# Nanobody variants against a Priestia helix-turn-helix transcriptional regulator

Target sequence: MMNKTKKLYSYKRNEKLIQARKGRELTQKQTAAIFGTSRQYICQIERGERRPGPEFAEKLAKFFAMSVQDLR

Starting nanobody (VHH), numbered sequentially: QVKLEESGGGLVQAGGSLRLSCAASERSSRILAMAWFRQAPGAEREFVAVIYWRVDFTYYADSVKGRFTISRDNAKVTVYLQMNNLKREDTAVYFCAVQVTPGYFLDPKEYDYWGQGTQVTVSS

Modelled complex:
Amino acid sequence: MMNKTKKLYSYKRNEKLIQARKGRELTQKQTAAIFGTSRQYICQIERGERRPGPEFAEKLAKFFAMSVQDLR
Amino acid sequence: QVKLEESGGGLVQAGGSLRLSCAASERSSRILAMAWFRQAPGAEREFVAVIYWRVDFTYYADSVKGRFTISRDNAKVTVYLQMNNLKREDTAVYFCAVQVTPGYFLDPKEYDYWGQGTQVTVSS
Repeated sequence: MMNKTKKLYSYKRNEKLIQARKGRELTQKQTAAIFGTSRQYICQIERGERRPGPEFAEKLAKFFAMSVQDLR
Repeated sequence: QVKLEESGGGLVQAGGSLRLSCAASERSSRILAMAWFRQAPGAEREFVAVIYWRVDFTYYADSVKGRFTISRDNAKVTVYLQMNNLKREDTAVYFCAVQVTPGYFLDPKEYDYWGQGTQVTVSS
């Protein structure tokens, strides 16, 4: 059985999203403000702790020129 | 629905300065970002600068960084472009654009409303 503690604390970072945000010189706070959401939510999405819902994933994908599949 | 009125264009010598203005007819509560684009004869419309309304964020094209400054006046719902050290290659029609929905700020197709443009001509 895989180590359950490692799974819970080793979420996969979304490096594509992180680099897309940094490439546009945006902080997580600025990104959150642009989309009308919290910095914490952006941070959780980037860490892989949460998945954006379909509608928000489409907005992020459009803004960052990413595929929706890379965000969900 | 949102009407944009640019002003401040004109003829200026290389090395000179101009200030462009763009007033929006919409309440600032609906505006996410305002940007400047420019188009030289026979060229595609190119991004110049963007300013966001509710977050402290600006972004500049590499070709204008350090020479141009974008700013805003929330009460007048107006964006400005201070253009210093102008070069012949800055000659273009300058367009103001507004986003009311999130989109990629470098892509002109992602802007909801556009002004009619103001001519900037830089001579030797």

Every structure and effect described here comes from computational prediction, with nothing measured in a lab.

## V55D/G103N

For binding to the target, V55D/G103N is predicted to be detrimental. In the starting binder, V55 in CDR2 packs against target Q30 and A33, while G103 in CDR3 grazes target F63. The variant has no reliable pose. Putting a charge into a nonpolar contact may be costly, but the two substitutions cannot be separated. The starting design remains the running best.

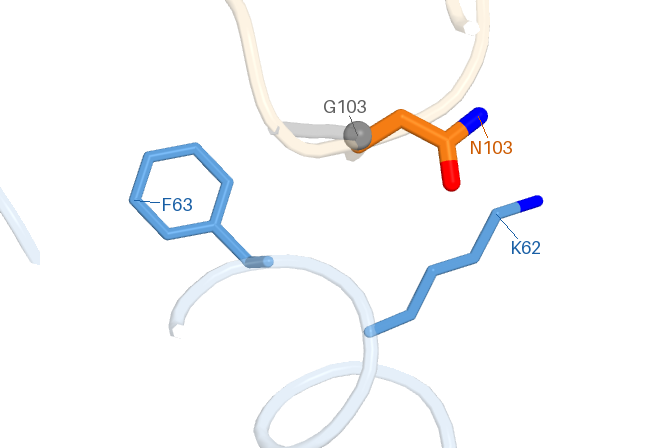
G103N laid onto the earlier pose near target K62 and F63, with the old residue gray, the new one orange and the target blue. Only one of the repeated predictions is pictured each time, with dashes for its possible hydrogen bonds; the description keeps to bonds found in a majority of the models.

## F57K

With F57K, predicted binding is about level with the running best. In CDR2, F57 rests on target L26 and Q30. Lysine still packs on L26, and also packs against target E25, forming a salt bridge and a hydrogen bond to its backbone. Elsewhere, binder D56 loses its hydrogen bond to target Q30 and binder E110 its salt bridge to target K62. Gains and losses appear to cancel, and F57 stays.

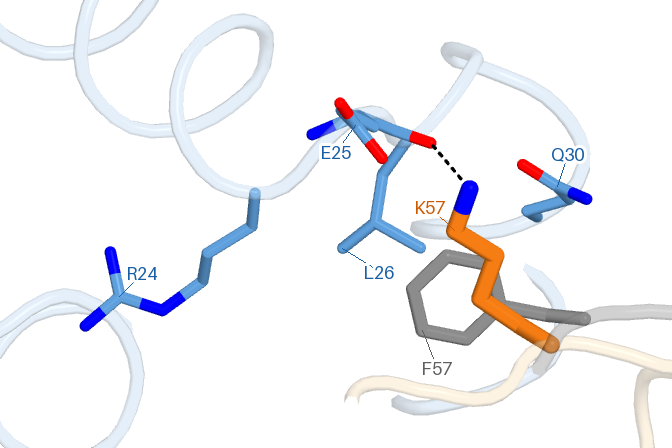
F57K with target R24, E25, L26 and Q30.

## G103P

As a result of G103P, predicted affinity decreases. Glycine only brushes target F63, yet with proline no dependable pose emerges. Proline restricts the backbone and removes its amide hydrogen, which may distort CDR3. The substitution is dropped.

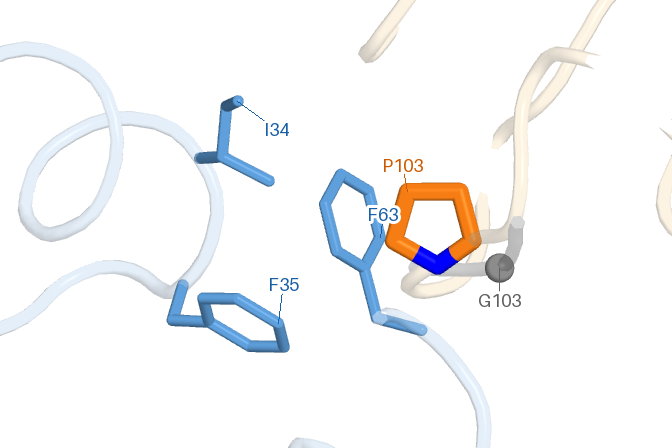
G103P laid onto the earlier pose, near target I34, F35 and F63.

## Y59N

Y59N is expected to be detrimental to binding. Y59 in CDR2 lies against target R24, and the asparagine variant cannot be placed with confidence. A short amide probably cannot replace the broad surface that a ring offers an arginine. Y59 stays.

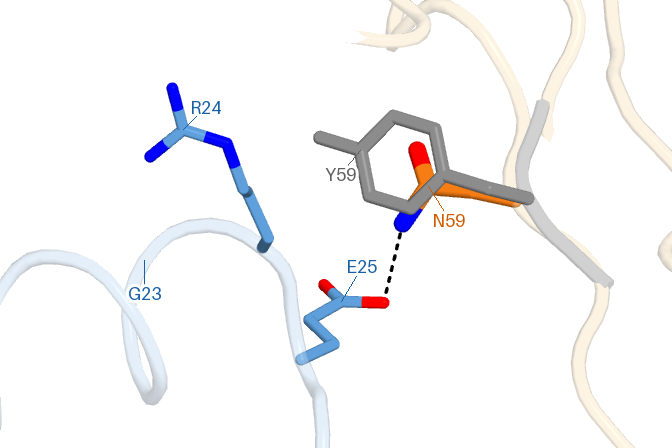
Y59N with target G23, R24 and E25.

## G103I/F105I

Under G103I/F105I, modelled binding deteriorates sharply. F105 in CDR3 packs against target R24 and F63, whereas G103 hardly touches F63. The variant yields no trustworthy pose. Crowding at 103, loss of the ring at 105, or both could be responsible, and neither substitution is kept.

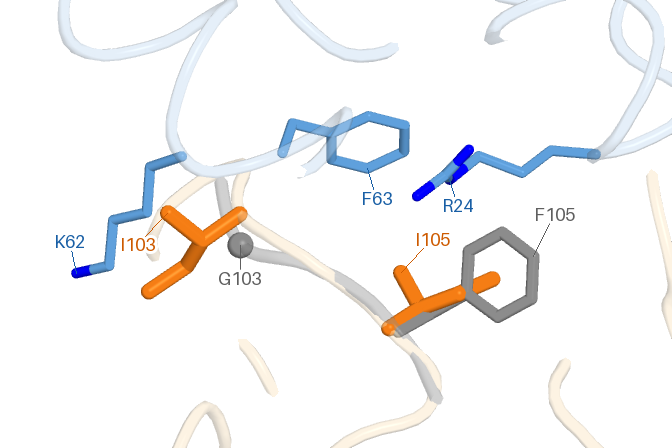
G103I/F105I laid onto the earlier pose, near target R24, K62 and F63.

## G103A

With G103A, predicted affinity increases. In place of glycine's faint contact with target F63, alanine packs on target K62. Binder V55 and P102 gain contact with target I34, and framework K65 forms a salt bridge with target E25, although binder E110 stops packing on K62. A methyl group may steady the loop while avoiding the crowding or strain possible with asparagine, isoleucine and proline. This variant becomes the running best.

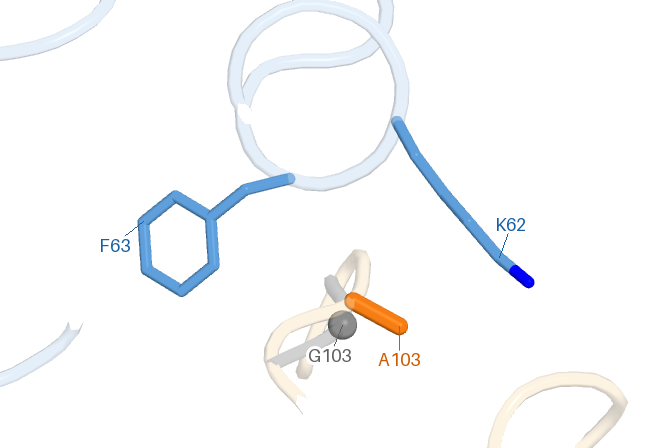
G103A with target K62 and F63.

## L32F/Y104N

For binding to the target, L32F/Y104N is predicted to be beneficial. In CDR1, L32 barely reaches target I34, whereas the larger phenylalanine packs against it. In CDR3, Y104 packs on target R24 and A65 and makes a backbone-to-backbone hydrogen bond with target K62. Asparagine trades these for a hydrogen bond to R24.

Binder L106 also settles against R24, while binder A103 leaves K62. Better nonpolar contact at I34 and a polar partner for the arginine are both plausible causes, so neither substitution takes the credit alone. Both enter the running best.

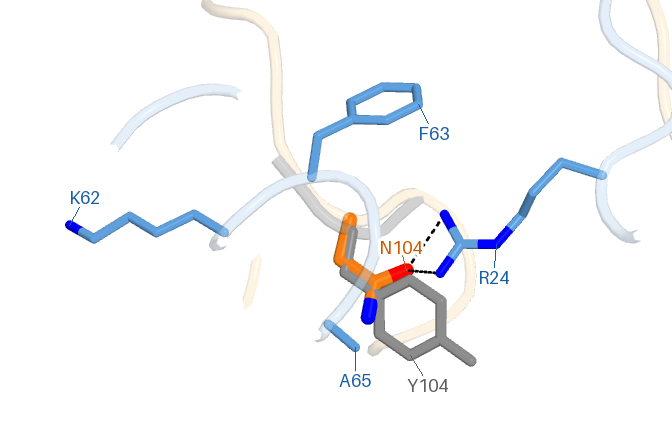
Y104N with target R24, K62, F63 and A65.

## E110Q

Relative to the running best, E110Q leaves predicted binding essentially unchanged. By this stage E110 in CDR3 has no consistent target contact, so there is probably little to lose by removing its charge. Glutamine just grazes target K62, and binder L106 loses its packing on target R24. E110 is retained.

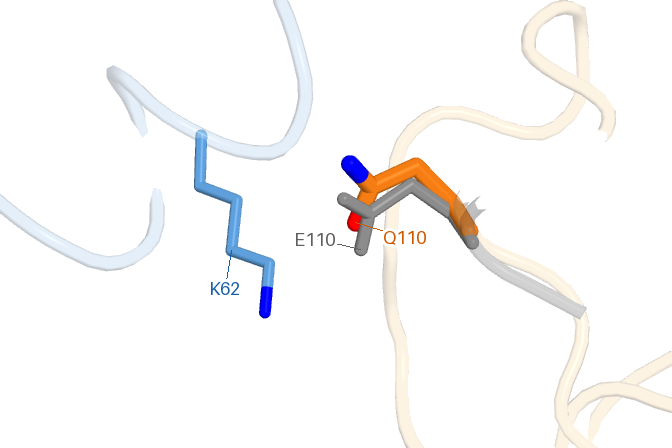
E110Q with target K62.

## F32I/N104I

As a result of F32I/N104I, predicted affinity falls steeply. The binder gives up both the ring that packs on target I34 and the amide that hydrogen-bonds to target R24, and no reliable pose remains. Isoleucine has less reach than phenylalanine and no side-chain group for hydrogen bonding, so either change could matter. Both are discarded.

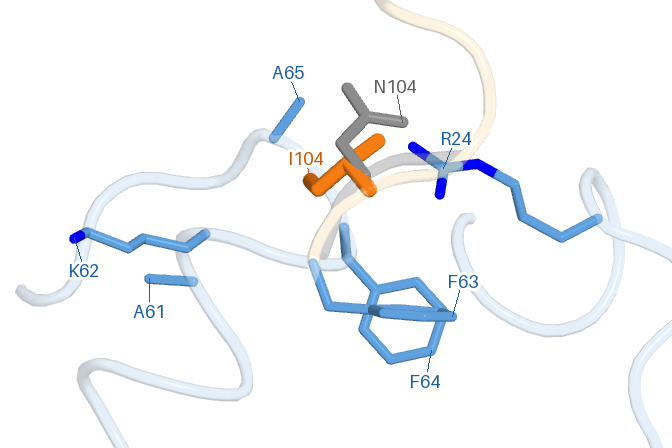
N104I laid onto the earlier pose, near target R24 and the stretch from A61 to A65.

## Y59E/P102L

Y59E/P102L is computed to be detrimental to binding. In the running best, Y59 packs on target R24 and E25 and hydrogen-bonds to the backbone of target G23. Glutamate replaces all this with a salt bridge to R24. In CDR3, P102 contacts target I34, while leucine instead packs on target F35, K59 and F63.

Binder Y52 gains a hydrogen bond to R24 and binder F57 gains contact with E25, but binder F32 leaves I34, and binder V55 and D56 both lose target Q30. The new contacts evidently fall short of the old, though this variant alone cannot show which substitution is responsible. The running best stands.

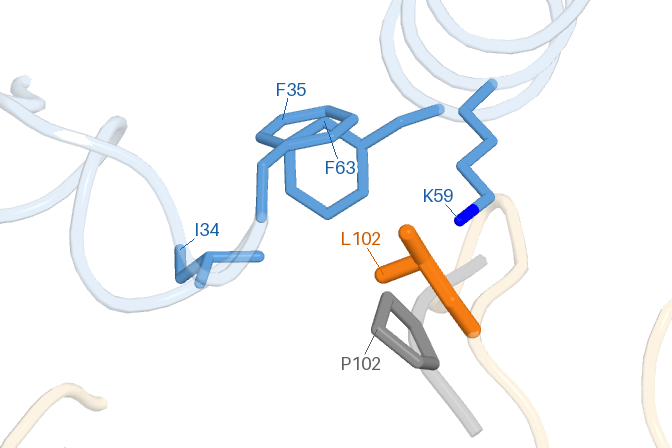
P102L in the double variant, with target I34, F35, K59 and F63.

## F105S

With F105S, predicted binding deteriorates greatly. Phenylalanine packs against both target R24 and F63, and serine scarcely reaches either. Binder V55 and D56 also lose target Q30, and binder P102 loses target I34. Binder F32 picks up F63 and binder N104 bonds to the backbone of target K62, but these do not compensate. The ring at 105 appears to anchor the interface, and it stays.

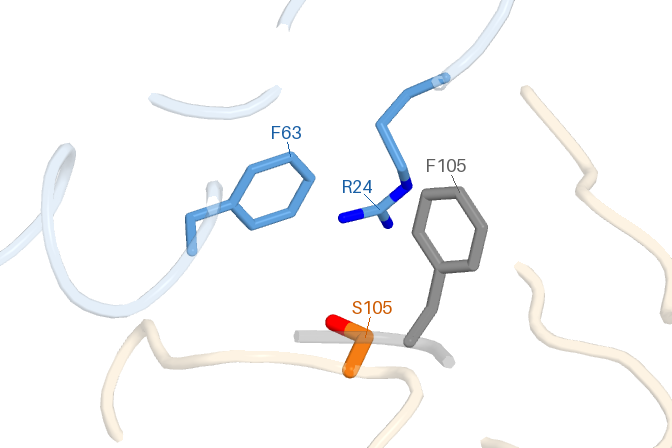
F105S with target R24 and F63.

## F32W

F32W lowers predicted affinity. Tryptophan keeps phenylalanine's contact with target I34 and adds target L26, but the binder adopts a different pose. The larger ring may not fit the earlier arrangement, so an extra contact need not mean a better interface. F32 stays.

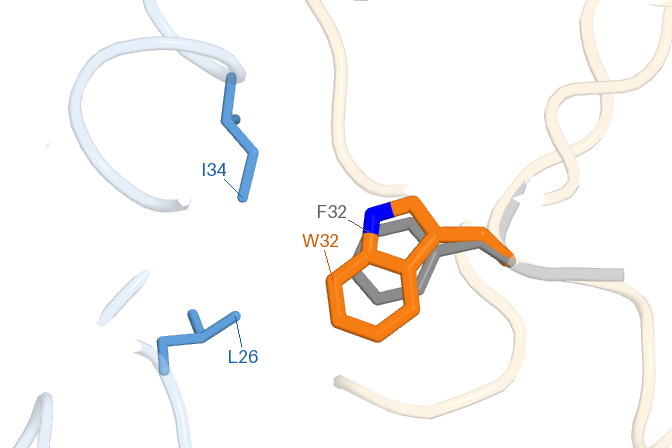
F32W with target L26 and I34, the old binder laid onto the new pose.

## Y59L

For binding to the target, Y59L is predicted to be strongly detrimental. Tyrosine packs on target R24 and E25 and hydrogen-bonds to the G23 backbone, while the leucine variant has no credible pose. Together with Y59N, this suggests that neither a polar nor a hydrophobic side chain suffices without tyrosine's shape and reach. Y59 is kept.

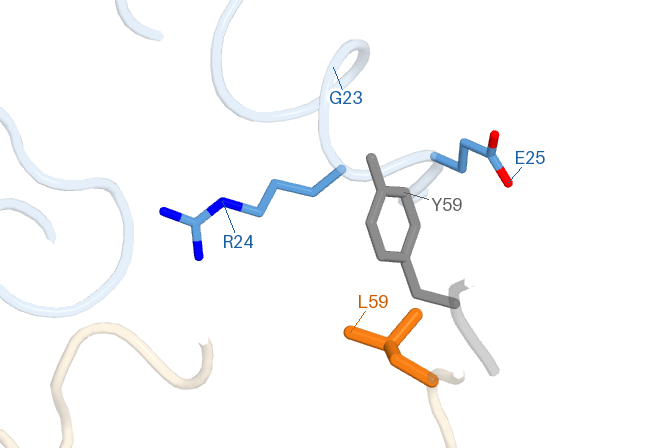
Y59L with target G23, R24 and E25.

## D56N/Y59K

Against the running best, D56N/Y59K makes modelled binding far weaker. D56 in CDR2 hydrogen-bonds to target Q30 through its backbone, which asparagine could in principle also do. Y59K removes the ring and puts a positive charge near target R24. No confident placement is found. The other results at 59 make Y59K the likelier cause, but D56N is not tested alone. Neither is kept.

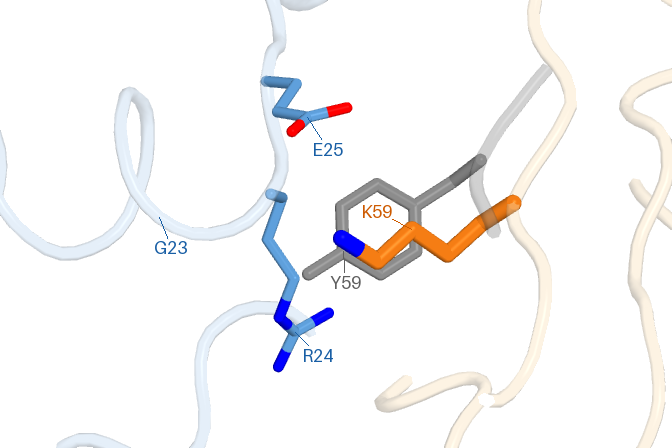
Y59K with target G23, R24 and E25.

## F57N

As a result of F57N, predicted affinity drops sharply. Like phenylalanine, asparagine packs on target L26 and Q30, and it adds hydrogen bonds to Q30 and the target E25 backbone. The local contacts therefore do not explain the drop.

In CDR3, binder F105 loses target F63 and binder L106 loses target R24, although binder F32 gains F63 and binder N104 gains a backbone bond to target K62. A short side chain at 57 may let the binder shift in a way that phenylalanine, or the long lysine tolerated in the starting design, does not. F57 stays.

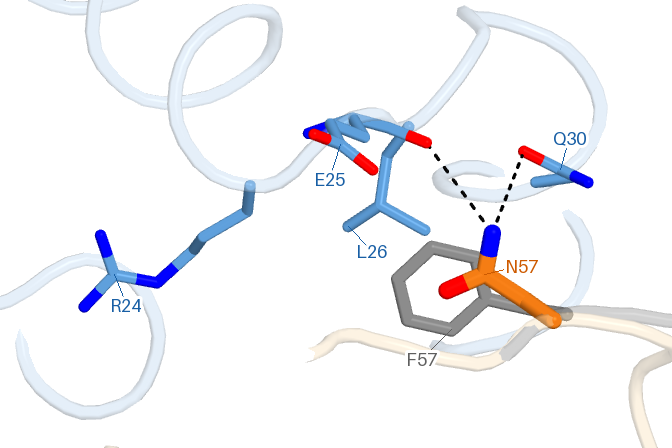
F57N with target R24, E25, L26 and Q30.

## L106F

L106F is expected to be highly detrimental to binding. L106 in CDR3 packs on target R24, and with phenylalanine no convincing pose is found. Binder Y59, N104 and F105 already surround that arginine, so there may be no room for another ring. L106 stays.

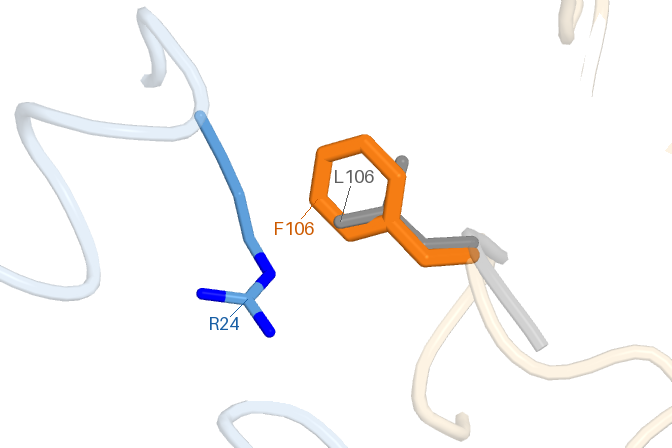
L106F with target R24.

## P102L

With P102L alone, predicted binding improves over the running best. Proline touches target I34, whereas leucine packs against target F35 and F63, a pair of aromatic rings well suited to its hydrophobic side chain. Binder F32 loses its contact with I34, apparently at an acceptable cost. The result points to Y59E as the liability in Y59E/P102L, and P102L is carried forward.

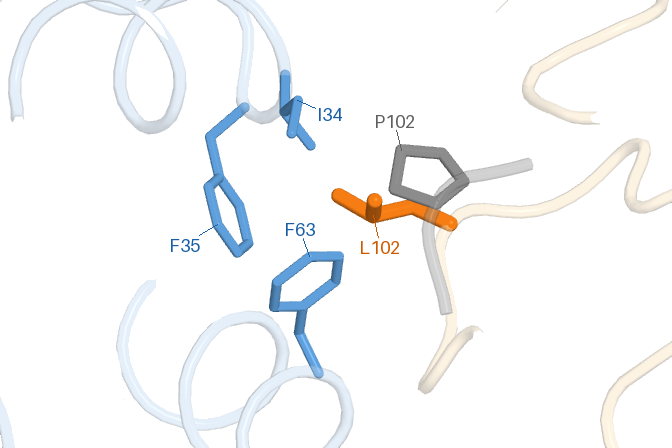
P102L with target I34, F35 and F63.

## Overall best design

The best design carries L32F/P102L/G103A/Y104N. It has a confidently modelled interface and is predicted to bind far better than the starting nanobody.

Final sequence: QVKLEESGGGLVQAGGSLRLSCAASERSSRIFAMAWFRQAPGAEREFVAVIYWRVDFTYYADSVKGRFTISRDNAKVTVYLQMNNLKREDTAVYFCAVQVTLANFLDPKEYDYWGQGTQVTVSS

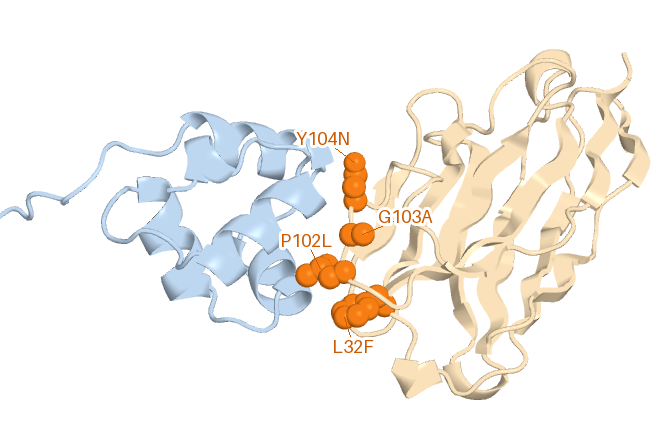
The final complex, with the target pale blue, the binder pale orange and the side chains that differ from the start as orange spheres.

## What the target wants from a binder

The predictions favor a binder that surrounds target R24 and covers the nonpolar surface of target I34, F35 and F63. Around R24, they favor tyrosine at binder position 59, which also bonds to the G23 backbone, phenylalanine at 105, which also reaches F63, and leucine at 106. Asparagine at 104 supplies a hydrogen bond to R24, though its benefit is seen only together with F32. Leucine at 102 suits F35 and F63.

The rest of CDR2 covers the neighboring surface: Y52 lies on target I34, V55 on Q30, A33 and I34, and F57 on L26 and Q30, while the D56 backbone bonds to Q30. Framework K65 pairs with target E25. Alanine is preferred at binder position 103, perhaps for loop shape, since it makes no steady contact in the final model. The charge at 110 appears dispensable.

The predictions disfavor replacing Y59, small polar residues at 57 or 105, proline and possibly bulkier side chains at 103, tryptophan at 32 and phenylalanine at 106. In these models, a new hydrogen bond or salt bridge is no guarantee of improvement when established packing is lost.